Nanobody substitutions against 2-iminobutanoate/2-iminopropanoate deaminase

The surface of 2-iminobutanoate/2-iminopropanoate deaminase that this nanobody covers consists of two helical stretches and a loop that leads into the first of them. It presents a mixture of acidic, small polar and hydrophobic side chains.

Target sequence: MKLIYTDQAPAAVGPYSQAVQLSNGFLYISGQLGFDPKTMVLGTDIQTQASQVLANINAILIAANYNKNNVVKTTILLKDINDFSVVNEVYETFFGLHKPARSTFAVKDLPKAGLVEIEIIAFK

Starting nanobody (VHH) sequence: QVQLQESGGGSVQPGGSLTLSCAASGYKFRLYSMGWFRQAPGKENEGVAAISGSGGYTTYADSVKGRFTISRDNAKDTVYLRMNSLKPEDTAIYYCASGFFYSGLSEEYEYWGQGTQVTVSS

A model of the two together, with the target as the first chain:
Amino acid sequence: MKLIYTDQAPAAVGPYSQAVQLSNGFLYISGQLGFDPKTMVLGTDIQTQASQVLANINAILIAANYNKNNVVKTTILLKDINDFSVVNEVYETFFGLHKPARSTFAVKDLPKAGLVEIEIIAFK
Amino acid sequence: QVQLQESGGGSVQPGGSLTLSCAASGYKFRLYSMGWFRQAPGKENEGVAAISGSGGYTTYADSVKGRFTISRDNAKDTVYLRMNSLKPEDTAIYYCASGFFYSGLSEEYEYWGQGTQVTVSS
């Protein structure tokens, strides 16, 4: 089992890792919020946060020598279900023709007043 | 086909102002971040300013903070760089660039304009 770290994504500031890689080829990426990894500032709107979430995920994938085409499952957590269409548009642009399995649902609250959080399972 | 076209360059005296524009076409402009870069003679390409797709993030090089303002109009698919208090060291070819992720680093940008010359001299 290998713990993944990169300074190109927000640092883990609690009892968790950015990602955990198993020897069988699975990679589990912690749910990412839309923080800029250098400033730790949260974007002011849903589109900005969603784009930054995917940038953070992509940085962690690269650090583990995976890419977005290795993603097999995404889970999208929304503060407000009405943001689904905006998040979906950003998500589709990021993944292109790749279509991972997906769950999407609204939650009561996200950490640090986030509007969107995405966690990832990848395999190769 | 993605196209970026800069305009608004020219010659001005020190202390003057110019506004650069970059018209984008051929893609979903509002989902993409935009950056302005410049290259002075004999110098490396330098990031000047960047703006996220919706405008939620902006950043500036230290050398231009307080003098330059990046903005975008997603209804017109256009990004702007308003340059005030221009100095001779601002003389360069200015390029707009577009990339999916917000970044100040030139290697993160997929699409580039042809550049527009800005010259600041007395």

Residues are numbered sequentially along each chain, without an antibody numbering scheme. On the target, the loop contributes G34, D36 and V41 through D45, the first helix contributes residues between Q47 and N58, and the second contributes E89, V90, T93 and F94. All structures and binding outcomes described here are computed predictions, and none has been measured. Each round makes a substitution in the incumbent, the best design so far, and compares the variant with it.

Round 1. Y32R, in the binder's CDR1, is expected to reduce affinity. It exchanges an aromatic ring for a long, flexible, positively charged side chain. Neither the starting design nor the variant can be placed reliably on the target, so no contact explains the result. The starting design remains the incumbent.

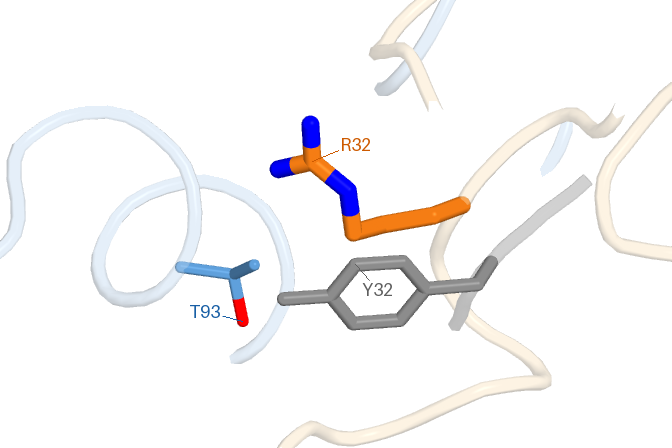
Y32R is shown with target T93, with the old side chain in gray, the new one in orange and the target residue in blue. Here and below, any dashes link polar atoms that lie close in one sampled model; a bond that most other predictions lack is treated as absent in the text.

Round 2. Lower affinity is expected from L31I, at the neighboring CDR1 position. Isoleucine keeps the size and hydrophobicity of leucine but branches closer to the backbone, which can restrict the shape of a loop. The binding orientation is uncertain both before and after, leaving the cause open, and the binder keeps L31.

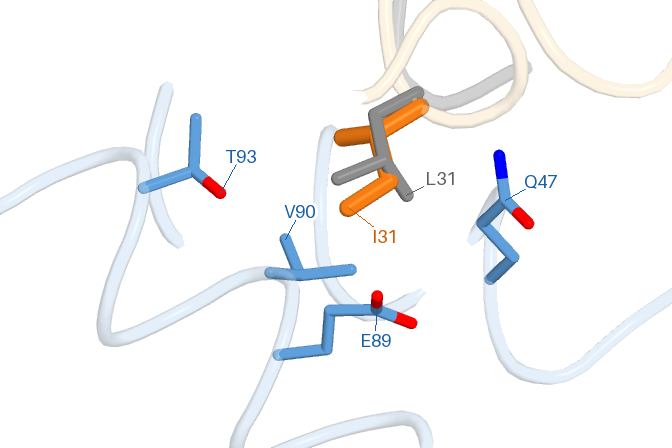
L31I is shown with target Q47, E89, V90 and T93.

Round 3. R30K, also in CDR1, is expected to reduce affinity. Lysine preserves the positive charge but lacks the flat guanidinium group with which arginine can donate several hydrogen bonds. There is no dependable model of either complex to show whether this matters, and R30 stays in the binder.

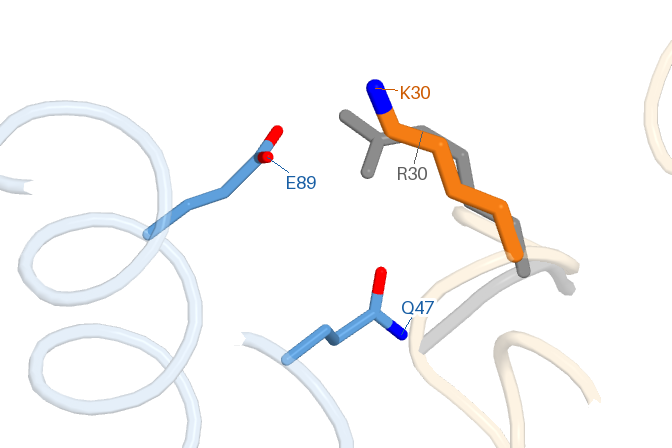
R30K is shown beside target Q47 and E89.

Round 4. In CDR3, Y102L is expected to reduce affinity. The substitution removes both a ring and a hydroxyl, leaving a smaller, purely hydrophobic side chain. The nanobody's placement is still unresolved, so the loss cannot be traced to any target residue. The variant is set aside.

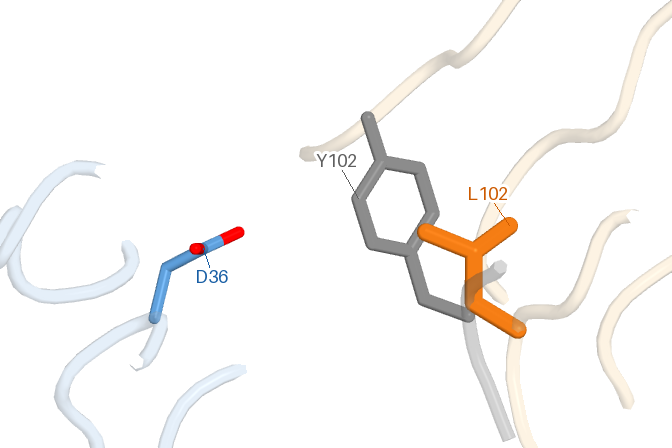
Y102L is shown with target D36.

Round 5. With Y32M in CDR1, the expectation is reduced affinity. Again, neither design has a trustworthy orientation on the target. Since neutral methionine and charged arginine both fall short of tyrosine, a tentative reading is that this position prefers a ring to a flexible chain. The starting design is still the incumbent.

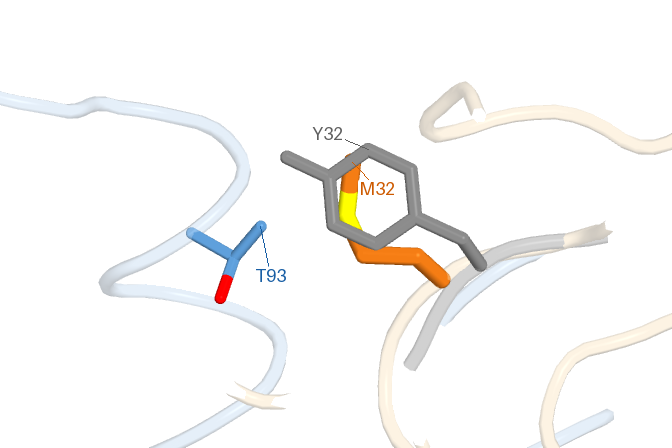
Y32M is shown with target T93.

Round 6. S52D, in CDR2, is expected to enhance affinity. The nanobody now takes up a well-defined position, in which its D52 hydrogen bonds to target T48 and rests against it near the start of the first helix. A carboxylate is a good acceptor for a threonine hydroxyl, and this pairing may help locate CDR2, although there are no reliable serine contacts for comparison. S52D is carried forward.

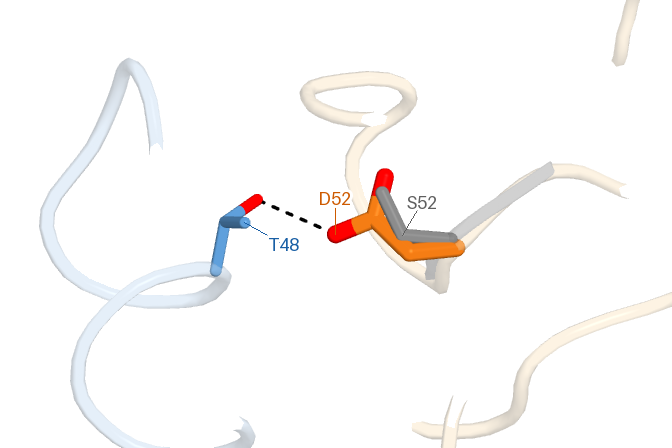
S52D is shown with target T48.

Round 7. Y57H, further along CDR2, is expected to reduce affinity sharply. The incumbent's Y57 hydrogen bonds to the target backbone at G34, D36, V41 and G43, and lies against target D36, L42, G43 and T48. With histidine, the complex can no longer be modelled with confidence. The smaller, more polar ring probably fills the space along the target loop too poorly to hold the nanobody in place. The incumbent is unchanged.

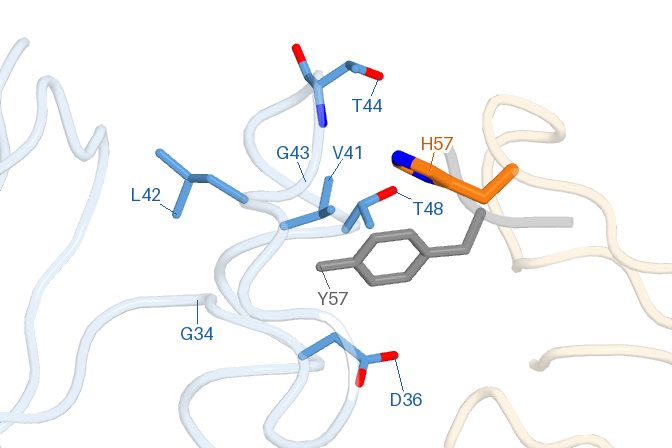
Y57H is shown among target G34, D36, V41, L42, G43, T44 and T48.

Round 8. Y57F, at the same CDR2 position, is expected to enhance affinity greatly. The tyrosine's hydrogen bonds to the target backbone disappear, but phenylalanine keeps the packing against target D36, L42, G43 and T48 and extends it to V41 and Q52. The backbone of binder G56 also gains a hydrogen bond to target T48. The site seems to favor a nonpolar ring, which may seat better without a hydroxyl whose bonds must repay the cost of leaving water. Y57F joins S52D in the incumbent.

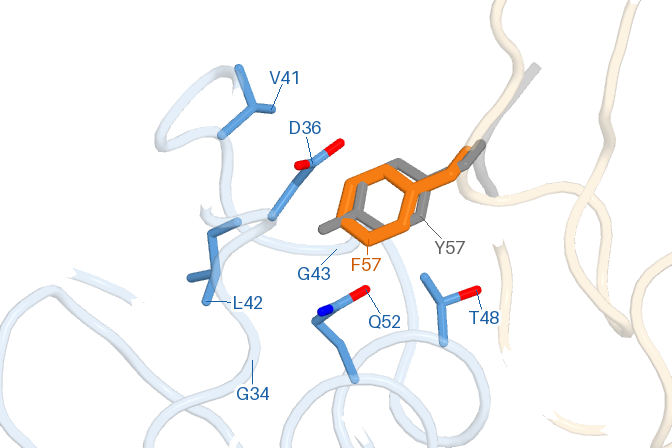
Y57F is shown among target G34, D36, V41, L42, G43, T48 and Q52.

Round 9. The CDR3 substitution F101M is expected to reduce affinity. Binder F101 spans both target helices, touching L54, A55 and N58 on the first and F94 on the second. Methionine holds on to the others but loses L54. Although hydrophobic, its narrow, flexible chain probably covers this patch less well than a broad, rigid ring, and F101 is retained.

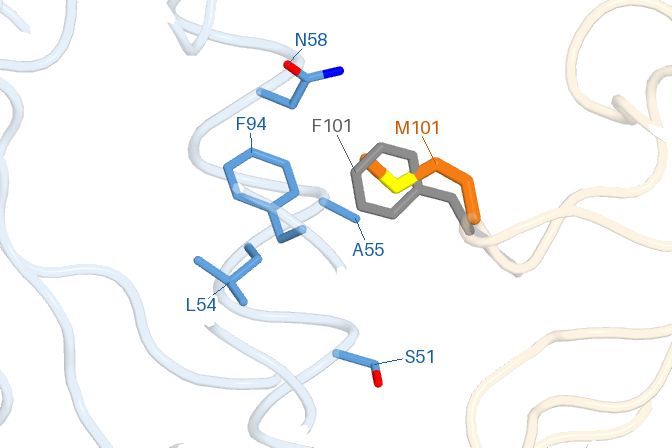
F101M is shown with target S51, L54, A55, N58 and F94.

Round 10. A large reduction in affinity is expected from G56D in CDR2. In place of glycine's backbone hydrogen bond to target T48, aspartate bonds to the backbone and side chain of target T44 and presses against T44 and T48, but it also sits near the negative charge of target D45. Binder D52, S54 and F57 lose their packing against target T48, Q47 and D36, respectively, while binder F100 picks up target V90. Charge repulsion and a disturbed CDR2 plausibly outweigh the new bonds, and the glycine stays.

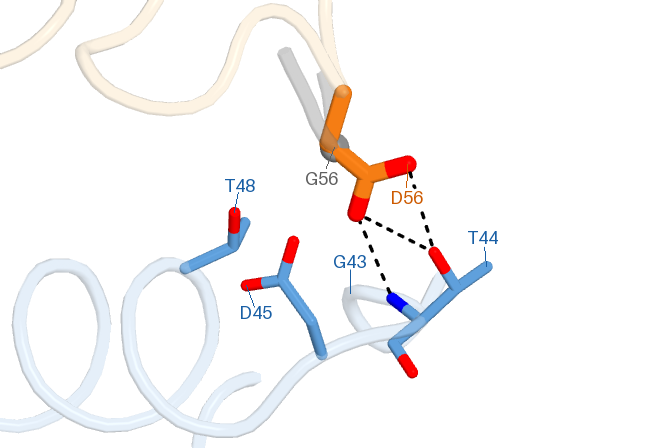
G56D is shown with target G43, T44, D45 and T48.

Round 11. F101P, in CDR3, is expected to reduce affinity. Proline reaches only target A55, giving up the ring's contacts with L54, N58 and F94, and a new contact between binder F100 and target V90 does not make up the difference. As with methionine, poorer coverage of the helices is the likely cause, and proline may also constrain the loop. The incumbent keeps F101.

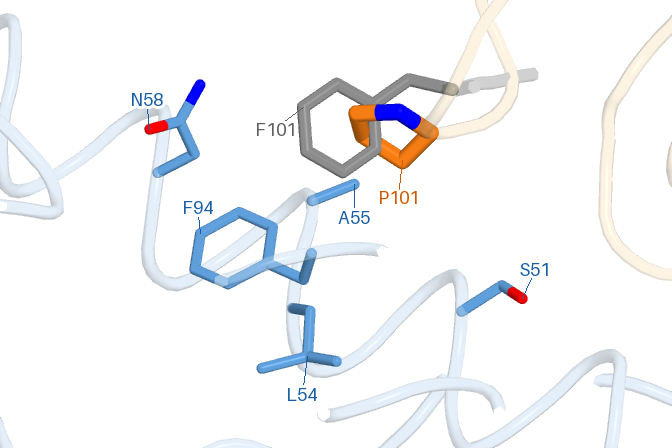
F101P is shown with target S51, L54, A55, N58 and F94.

Round 12. Y32F, in CDR1, is expected to leave affinity essentially unchanged. Either ring lies against target T93, and binder F100 again gains contact with target V90. The hydroxyl therefore appears dispensable. This fits the preference for a ring suggested by arginine and methionine, though those were tried in the starting design. With no clear advantage, the substitution is not adopted.

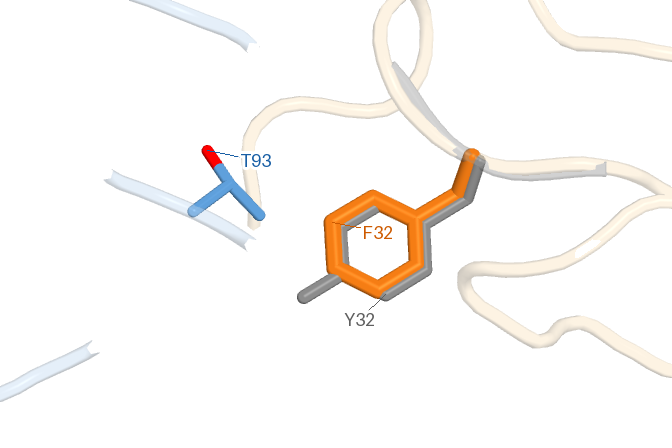
Y32F is shown with target T93.

Round 13. G53Y, in CDR2, is expected to reduce affinity severely. The incumbent's G53 only grazes target Q47, and the tyrosine variant has no reliable placement from which to read new contacts. A bulky ring may not fit so close to the first helix, or the binder loop may need a backbone shape that glycine allows. G53 is retained.

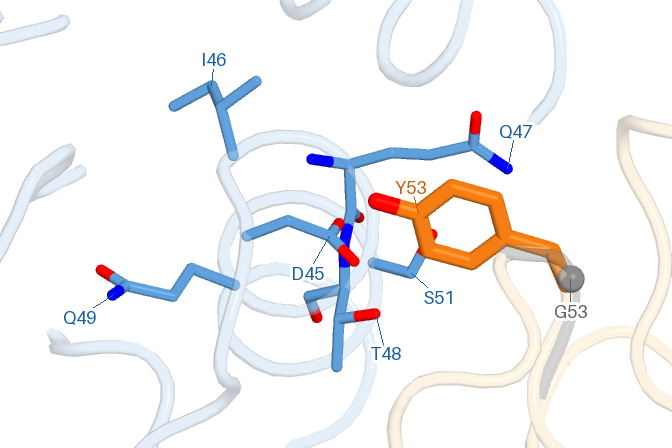
The G53Y variant is laid onto the earlier design's pose, with target D45, I46, Q47, T48, Q49 and S51 drawn.

Round 14. Enhanced affinity is expected from Y102R in CDR3. Tyrosine makes only glancing contact with target D36 and Q52, whereas arginine forms a salt bridge with D36 and a hydrogen bond to Q52. Nearby, binder F100 takes over target L54 from binder F101 and also gains target V90. Arginine's reach and positive charge appear to suit this acidic, polar spot, and the leucine tried in the starting design offers neither. Y102R is carried forward with S52D+Y57F.

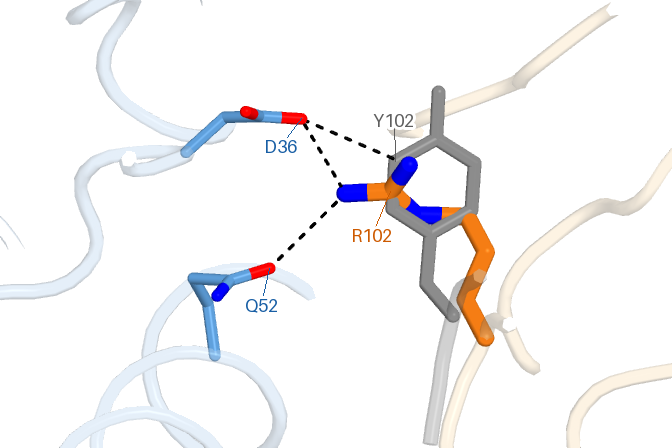
Y102R is shown with target D36 and Q52.

Round 15. F100Y, also in CDR3, is expected to reduce affinity by a wide margin. Binder F100 sits against target L54, V90, T93 and F94. Tyrosine adds a hydrogen bond to the V90 backbone but keeps its packing only with T93 and F94. Binder F101 regains target L54, and binder D52 loses its packing against target T48. The hydroxyl probably displaces the ring from a largely hydrophobic seat at a cost the new bond cannot cover, so F100 stays.

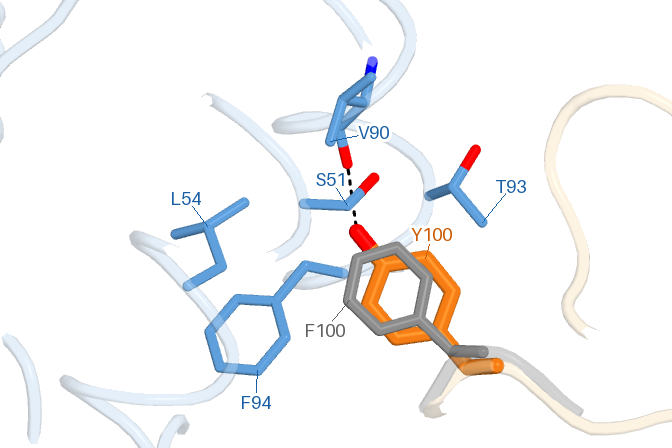
F100Y is shown with target S51, L54, V90, T93 and F94.

Round 16. For F57G in CDR2, affinity is expected to be greatly reduced. Glycine makes no lasting contact with the target, so the ring's packing against target D36, V41, L42, G43, T48 and Q52 is lost. Binder D52 also stops packing against target T48, and binder R102 loses its hydrogen bond to target Q52, although binder F101 regains target L54. These wider losses suggest that the ring steadies its neighbors as well as filling its own site. The incumbent stands.

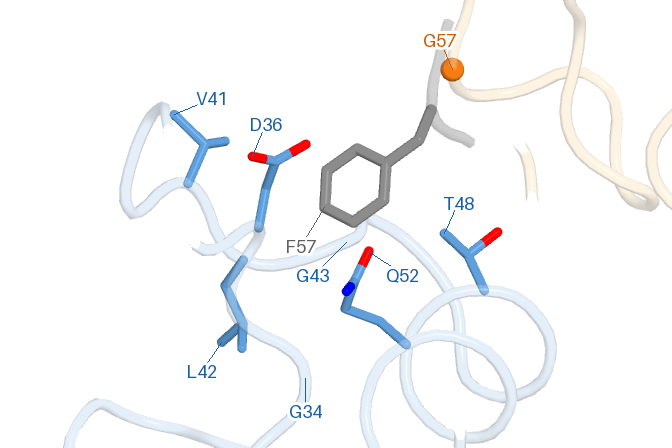
F57G is shown among target G34, D36, V41, L42, G43, T48 and Q52.

Round 17. G56E, in CDR2, is expected to reduce affinity. Where glycine bonds to target T48 through its backbone, glutamate lies against target G43, T44 and T48 and hydrogen bonds to both threonines and to the T44 backbone. Its charge, however, comes close to target D45. Binder D52 loses its bond and packing with target T48, and binder S54 loses its bond to target D45. Repulsion and crowding are again likely, with the longer chain perhaps explaining a milder penalty than aspartate's. G56 is kept.

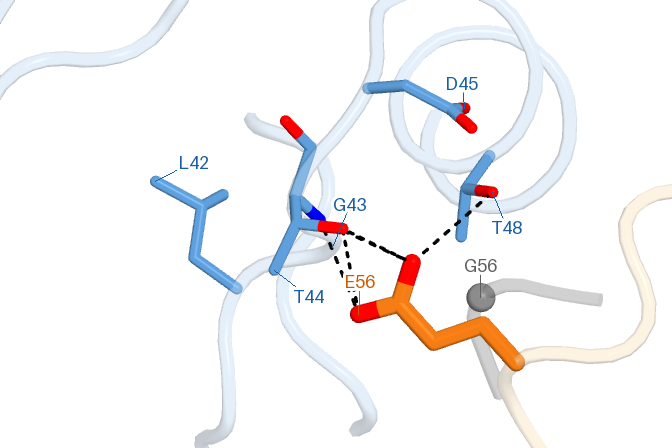
G56E is shown with target L42, G43, T44, D45 and T48.

The best design overall is S52D+Y57F+Y102R. Together these substitutions are expected to enhance affinity greatly over the starting nanobody, and the interface is predicted with confidence.

Final nanobody sequence: QVQLQESGGGSVQPGGSLTLSCAASGYKFRLYSMGWFRQAPGKENEGVAAIDGSGGFTTYADSVKGRFTISRDNAKDTVYLRMNSLKPEDTAIYYCASGFFRSGLSEEYEYWGQGTQVTVSS

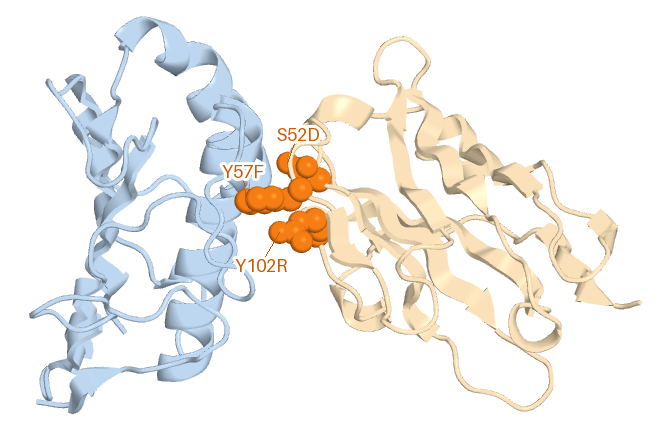
The whole final complex is shown with the target in pale blue, the binder in pale orange and the side chains that differ from the start as orange spheres.

The predictions favor a binder that meets this target with nonpolar rings and places polar partners around them. Binder F57 covers the target loop and the adjoining T48 and Q52, and phenylalanine is strongly preferred there to tyrosine, histidine or glycine. Binder F100 and F101 cover the helical patch around target L54, A55, V90 and F94. Among the polar positions, the predictions favor aspartate at binder position 52 for target T48 and arginine at 102 for target D36 and Q52, while binder S54 bonds to target D45 and T48. In CDR1 they favor keeping R30, which forms a salt bridge with target E89, L31, which rests against the same residue, and an aromatic ring at 32 against target T93.

The predictions disfavor a hydroxyl on the ring at binder position 57 or 100, the loss of the ring at 101, a bulky replacement for G53, and an acidic side chain at 56 beside target D45. At binder positions 56, 57 and 100, side chains that offer extra hydrogen bonds have lower predicted affinity, so a new bond appears worth having only when it preserves the surrounding packing and keeps like charges apart.